# Mutating a minibinder against a DUF5615 family PIN-like protein

The starting design is a 74-residue minibinder that rests its second and third helices against the DUF5615 family PIN-like protein of Halorutilus salinus.

Target sequence: MGFVADEHVPSAVINALRSKGYNVLHAPEVYAQGDDDPELLQNCAKDGRVLLTNDRDFVRLADEKEHSGVIIYTDQKRPPREVLRAVIRIDDAYSGNLKNRTVWLGGWV

Starting design: MRELLKALREFFKILARMKLSKKELLKAKIEVQDIFTKLMAKEEGEDDEEFYREFEEIFQDFRKEAFPDEEEEQ

Here is the predicted structure of the unmutated complex.
């Protein structure tokens, strides 16, 4: 799975995922600054990447639009290794395909 | 919606004690999560941090009961 981490995802989480071999892009580095949430989701879908975000507003957006996956990750105090383990469990459970699915990271820790 | 969470917690307790394979339990977890996510997307309610925290805890508790060997760290 490839990922886009939105601007609010801690760098320690991004680094942990990258260390395990996941291809993670940080949204401010690859997309236009000031993009709104629908544009971010559309860009991730166009690139075939799972959006990793702390913003529950994407639950509603993801129900309205085709996408390549959204992982909701709101508890930013979780140790990065916990987040990585949850991502690995999600990856395995969904066989690397989160198309049009929204997943709650806290339910996989 | 809170009555649904209470029912979900009891449902998962029963499900974890049934003679189902790991694959069947995992599929059930995914399908239930999908259903609740769709319901939450259609609700016009306020964000309720406690609701979402409890929702995630129910799934964590199910994992610990259904897949106890996954608690080991590598």
């Amino acid at each position: 799975m490839g990922f886009v981490a939105d601007e609010h995802v801690p760098s320690a989480v991004i680094n942990a995922l990258r260390s395990k071999g996941y291809n993670v892009l940080h949204a401010p580095e690859v997309y236009a600054q000031g993009d709104d949430d629908p544009e971010l989701l559309q860009n991730c879908a166009k690139d075939g990447r799972v959006l990793l975000t702390n913003d529950r507003d994407f639950v509603r957006l993801a129900d309205e639009k085709e996408h390549s996956g959204v992982i909701i990750y709101t508890d930013q105090k979780r140790p990065p290794r916990e987040v990585l383990r949850a991502v690995i469990r999600i990856d395995d459970a969904y066989s690397g395909n989160l198309k049009n699915r929204t997943v709650w990271l806290g339910g996989w820790v | 919606m809170r009555e649904l969470l209470k029912a979900l917690r009891e449902f998962f307790k029963i499900l974890a004690r049934m003679k189902l394979s790991k694959k069947e339990l995992l599929k059930a977890k995914i399908e239930v999560q999908d259903i609740f996510t769709k319901l939450m997307a259609k609700e016009e309610g306020e964000d309720d941090e406690e609701f979402y925290r409890e929702f995630e805890e129910i799934f964590q508790d199910f994992r610990k009961e259904a897949f106890p060997d996954e608690e080991e760290e590598q």

Binder helix 2 covers target W104 and W108, with its Q33 hydrogen bonding to target Y94, W108 and the W104 backbone. Helix 3 lies along target W104, G106 and G107, and salt bridges reach target R56, D63, R89 and R101.

All structures and outcomes here are computed, not measured. Each round mutates the working design, the best binder so far.

## Round 1: M to I at position 40

How would predicted binding shift with this mutation?

Prediction: It would probably not shift. Either side chain sits against target W104 from helix 2, so the nonpolar contact survives. The working design keeps M40.

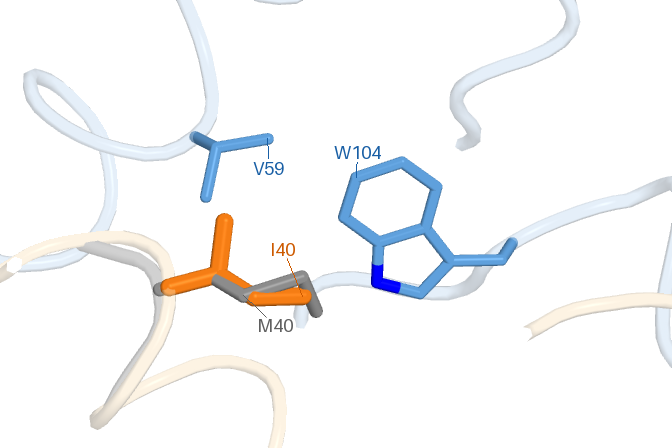
M to I at position 40 near target V59 and W104, with the old side chain gray, the new orange and target residues blue. Dashes in these pictures mark polar contacts in a single prediction; the text counts only contacts that most of the models share.

## Round 2: E to L at position 43

Does the modelled binder hold on any differently?

Prediction: Yes, it loses much of its hold, and no reliable pose emerges. Binder E43, in helix 2, has no lasting target contact, so contacts do not explain the loss. E43 stays.

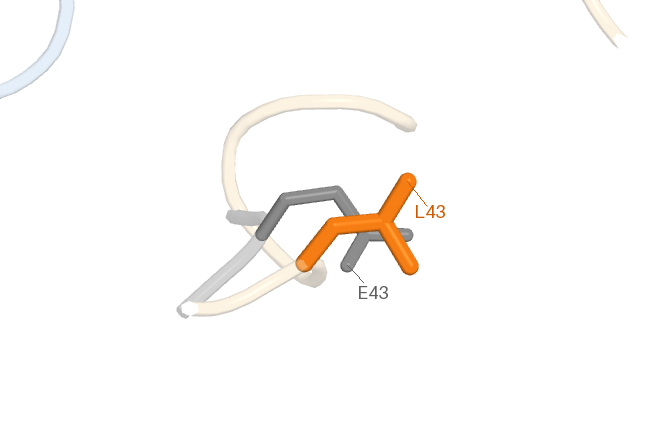
E to L at position 43, laid onto the earlier design's pose.

## Round 3: I to M at position 30, Y to I at 52, R to F at 63

True or false: this variant is expected to bind less tightly than the working design.

Prediction: True. Binder positions 30 and 52 keep their partners, but F63 in helix 3 cannot make arginine's hydrogen bond to the target V109 backbone. Binder L26 also leaves target W108. No single mutation can be blamed, and none is kept.

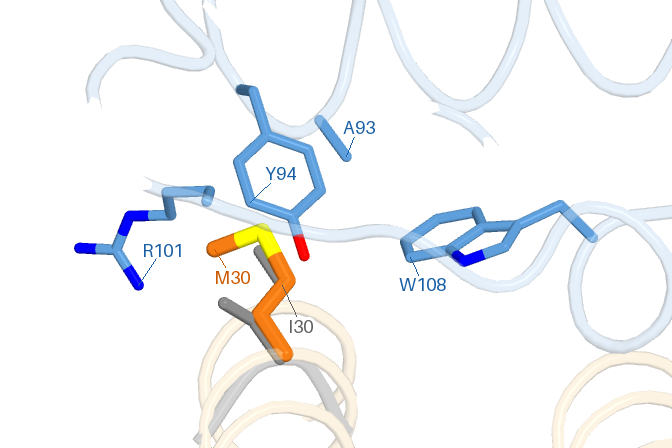
I to M at position 30 near target A93, Y94, R101 and W108.

## Round 4: K to W at position 38

In short, what is the expected effect on binding?

Prediction: Essentially none. Lysine and tryptophan alike only graze target D63 from helix 2, so the large ring apparently finds little to cover. The binder keeps K38.

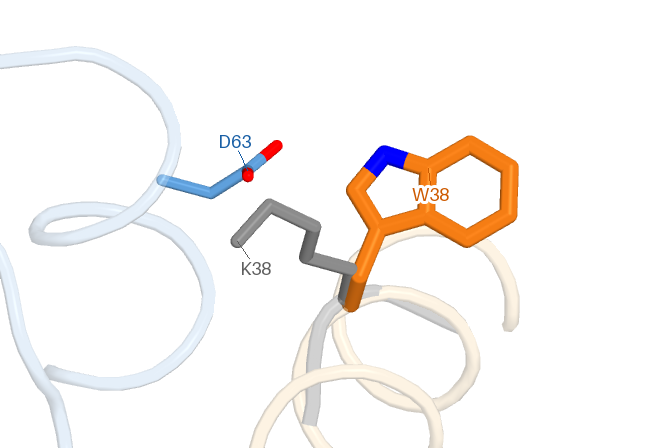
K to W at position 38 beside target D63.

## Round 5: E to D at position 49, E to Q at 56, E to P at 72 and 73

Does this set raise, lower or preserve predicted binding?

Prediction: It lowers it. In binder helix 3, positions 55 and 56 lose contact with target W104, which may outweigh binder F36 gaining it. Binder D49 still pairs with target R56, and the tail prolines only brush target R85. The set is dropped.

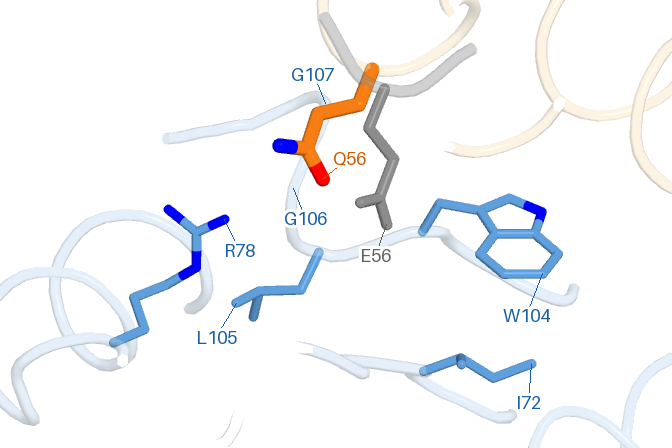
E to Q at position 56 near target W104 and G106.

## Round 6: F to M at position 59, E to D at 70, E to Y at 71

For computed binding, is this an improvement or a regression?

Prediction: An improvement. In helix 3, flexible M59 reaches target W108 as well as G107, the phenylalanine's partner. In the binder's tail, D70 keeps the salt bridge to target R89 but loses a backbone hydrogen bond, while Y71 skims target R85 and R89. Broader packing may explain the gain, and all three carry forward.

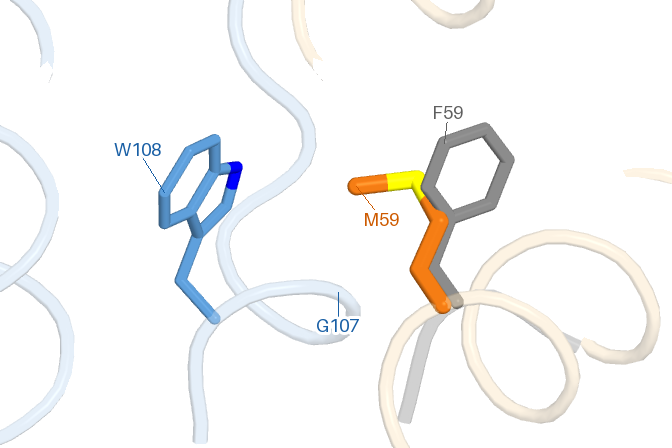
F to M at position 59 beside target G107 and W108.

## Round 7: Q to N at position 33

How would predicted binding shift with this shorter amide?

Prediction: It would likely weaken. Binder N33 bonds to the target T102 backbone but gives up glutamine's hydrogen bonds to target Y94, W104 and W108, probably for lack of reach. Q33 stays.

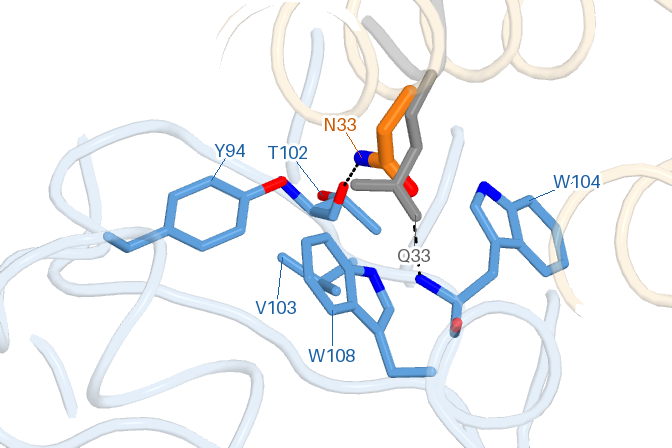
Q to N at position 33 among target Y94, T102, W104 and W108.

## Round 8: K to H at position 29

Does this swap change the binder's modelled hold?

Prediction: Yes, it holds on better. From helix 2, lysine hydrogen bonds to the target G107 backbone, whereas histidine bonds to target W108 while still lying against it. A compact polar ring may suit that tryptophan. Binder Y71 also gains a bond to the target V109 backbone as binder R63 loses its own. H29 joins the working design.

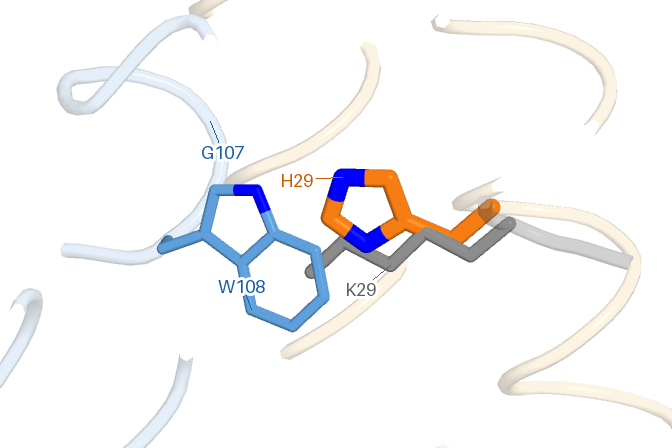
K to H at position 29 beside target G107 and W108.

## Round 9: Q to L at position 60

True or false: this mutation loosens predicted binding.

Prediction: True. Binder Q60 in helix 3 hydrogen bonds to the target backbone at G106 and V109, while leucine merely rests on target G107 and V109. A bulky nonpolar group may sit poorly against this backbone. Q60 stays.

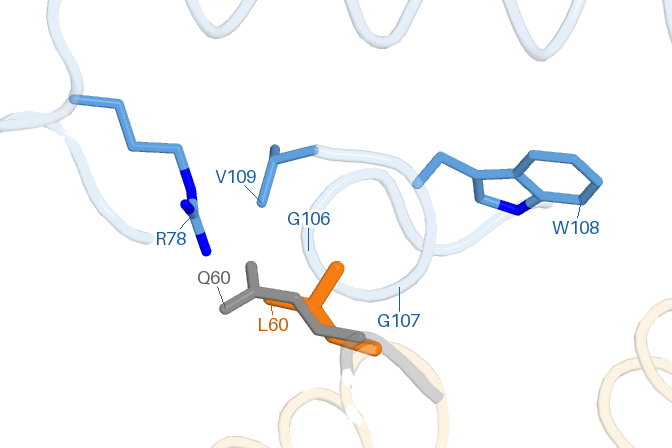
Q to L at position 60 near target G106, G107 and V109.

## Round 10: H to Y at position 29, Q to R at 33, M to V at 40, E to W at 49

Briefly, what effect on binding is expected?

Prediction: It should diminish greatly. With no dependable pose, the new contacts are unknown. Losing binder Q33's hydrogen bonds is a plausible cause, given round 7, but is not isolated. Nothing is kept.

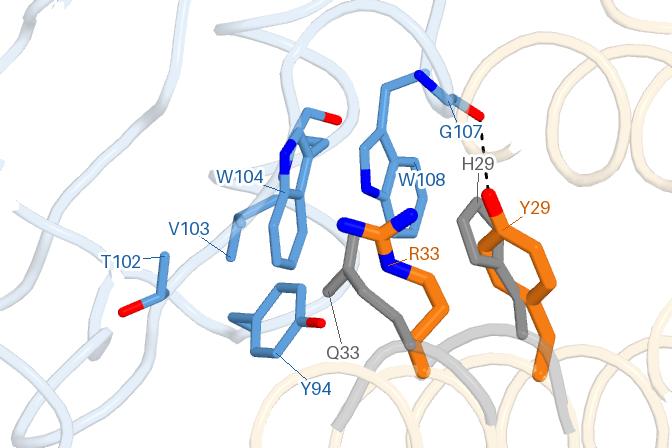
Q to R at position 33 and H to Y at 29 near target Y94, W104 and W108.

## Round 11: L to W at position 26, F to Y at 36, A to L at 41, E to L at 56

Consider these mutations. Do they raise, lower or preserve modelled binding?

Prediction: They lower it. The binder's larger W26 and L41 add contacts with target R89 and R60 respectively. However, binder L56 loses target W104, G107 and a hydrogen bond to the G106 backbone, and the tail loosens from target R89. The added bulk apparently fails to compensate, and the set is dropped.

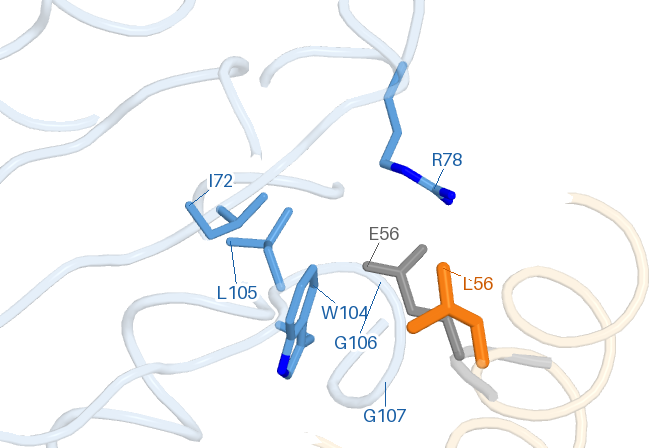
E to L at position 56 near target W104, G106 and G107.

## Round 12: I to E at position 30, Q to V at 33, D to E at 48

Is this a predicted improvement or a regression?

Prediction: A large regression. Binder V33 cannot make glutamine's hydrogen bonds, and E30 brings a charge against target Y94 and W108, probably a poor match. The pose shifts, although binder loop position 48 still pairs with target R56. The working design stands.

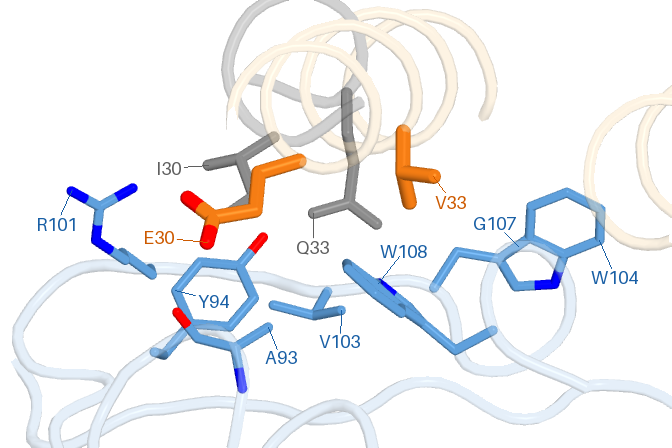
Q to V at position 33 and I to E at 30 near target Y94, W104 and W108.

## Round 13: E to S at position 31, T to N at 37, Q to A at 60, R to Y at 63

How would computed binding shift with this set?

Prediction: It would probably strengthen. Binder N37 keeps threonine's hydrogen bond to target W104, adds one to the T102 backbone and touches V59. Binder Y63 lies against target R89 and W108, removing a positive charge beside that arginine. These gains may offset the backbone bonds that binder A60 gives up; S31 makes no lasting contact. None earns credit alone, and all four carry forward.

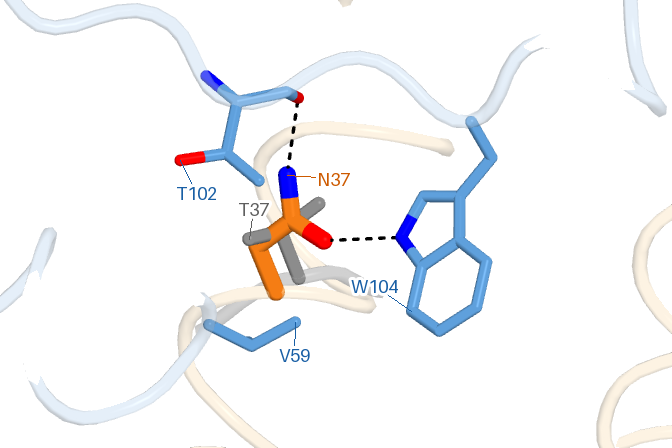
T to N at position 37 among target V59, T102 and W104.

## Round 14: N to K at position 37, K to Y at 38, E to D at 46, D to W at 47

Is this variant expected to hold the target any differently?

Prediction: Yes, far more weakly. Binder K37 trades hydrogen bonds to target T102 and W104 for a salt bridge to target D63, which binder position 38 loses. In the binder's loop, D46 sits clear and W47 makes a backbone bond to target R56. The lost hydrogen bonds may matter most. The set is dropped.

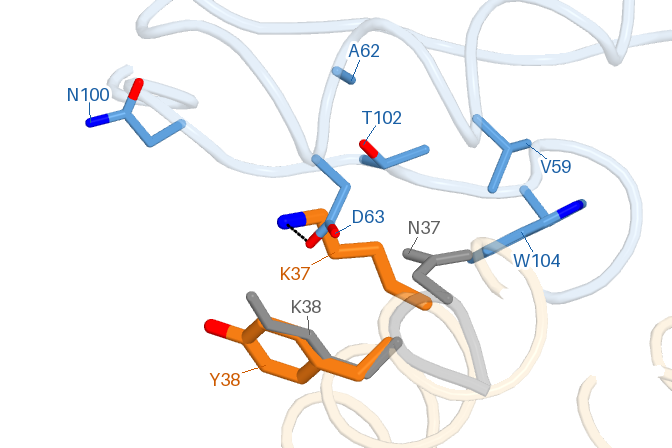
N to K at position 37 and K to Y at 38 near target D63, T102 and W104.

## Round 15: F to Y at position 55

True or false: modelled binding is weaker with this mutation.

Prediction: False; it is roughly equal. Either ring meets target W104 from helix 3, and the hydroxyl finds no target partner. The binder keeps F55.

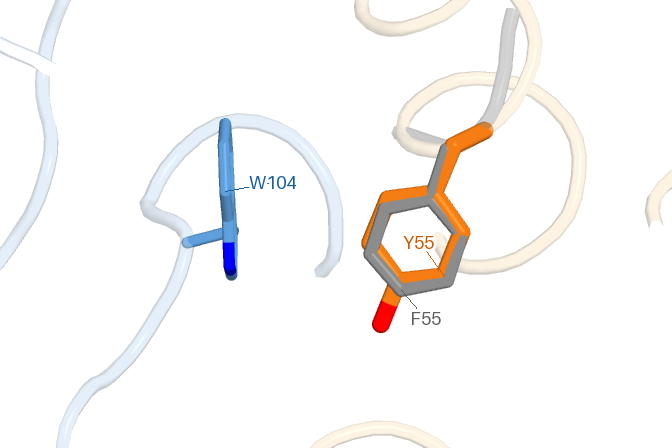
F to Y at position 55 beside target W104.

## Round 16: E to D at position 49

What is the expected effect of this shorter acid?

Prediction: Little or none. Aspartate in helix 3 forms a salt bridge with target R56, which glutamate only grazes, but competing water may make the pairing worth little. The binder keeps E49.

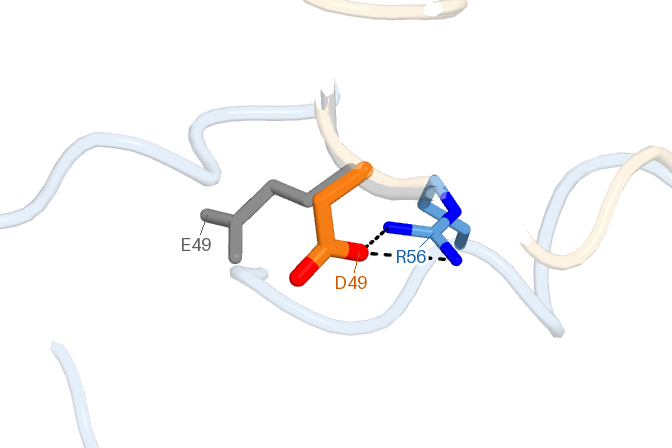
E to D at position 49 beside target R56.

## Round 17: E to N at position 10

Does this mutation raise, lower or preserve predicted binding?

Prediction: It preserves it. The position lies in binder helix 1, where neither residue engages the target. E10 stays.

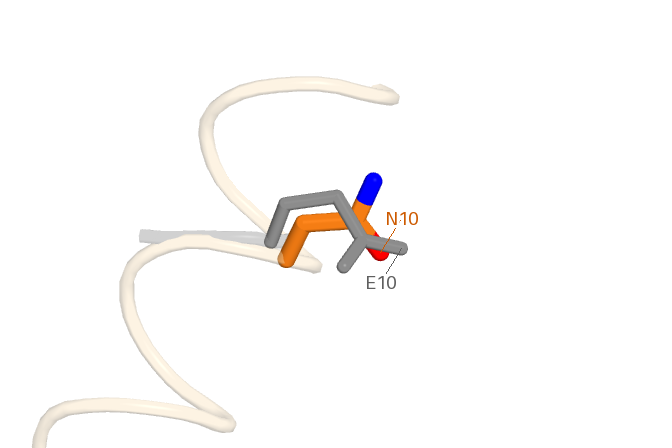
E to N at position 10 of the binder.

## Round 18: M to I at position 40, E to D at 49, E to Q at 57

In modelled binding, is this an improvement or a regression?

Prediction: Neither; it performs on par. Binder I40 settles against target V59 and binder D49 pairs with target R56, firming up faint contacts to no evident benefit. Position 57 remains off the interface. None is kept.

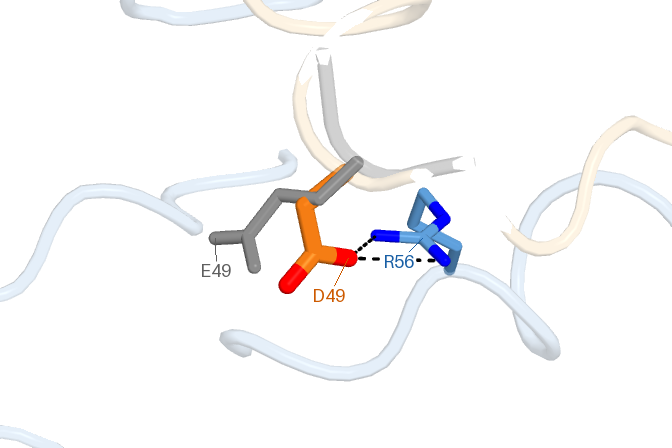
E to D at position 49 with target R56.

## What this target wants from a binder

The best design combines rounds 6, 8 and 13. It is predicted to bind far better than the start, with a confidently modelled interface.

Final design: MRELLKALREFFKILARMKLSKKELLKAHISVQDIFNKLMAKEEGEDDEEFYREFEEIMADFYKEAFPDDYEEQ

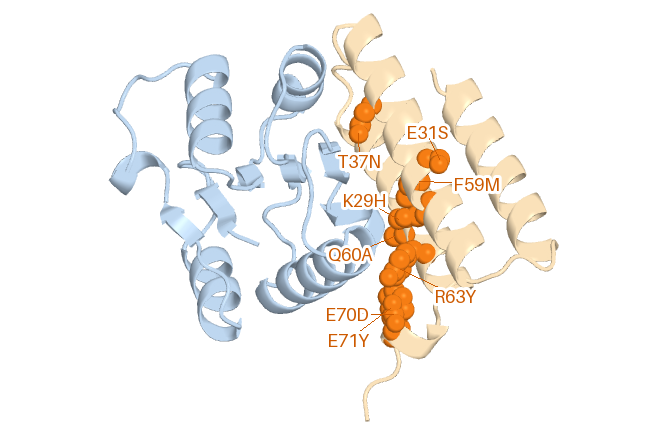
The final complex, with the target pale blue, the binder pale orange and side chains that differ from the start as orange spheres.

The predictions favor a binder that surrounds target W104 and W108. On the binder, nonpolar L26 and I30 and the rings of H29 and Y63 cover the latter, while aromatic F36, Y52 and F55 join E56 against the former. Single mutations support glutamine at 33 for its hydrogen-bonding reach and histidine over lysine at 29. Binder N37, M59, A60, Y63, D70 and Y71 are favored only in combination, suggesting an amide facing target T102, modest side chains over target G107 and aromatic rings beside target R89.

The predictions disfavor shortening binder Q33 and placing leucine at 43 or 60. Less certainly, they argue against charge at 30, lysine at 37 and replacing E56. An added salt bridge from 49, or a conservative swap at 40 or 55, brings no predicted gain.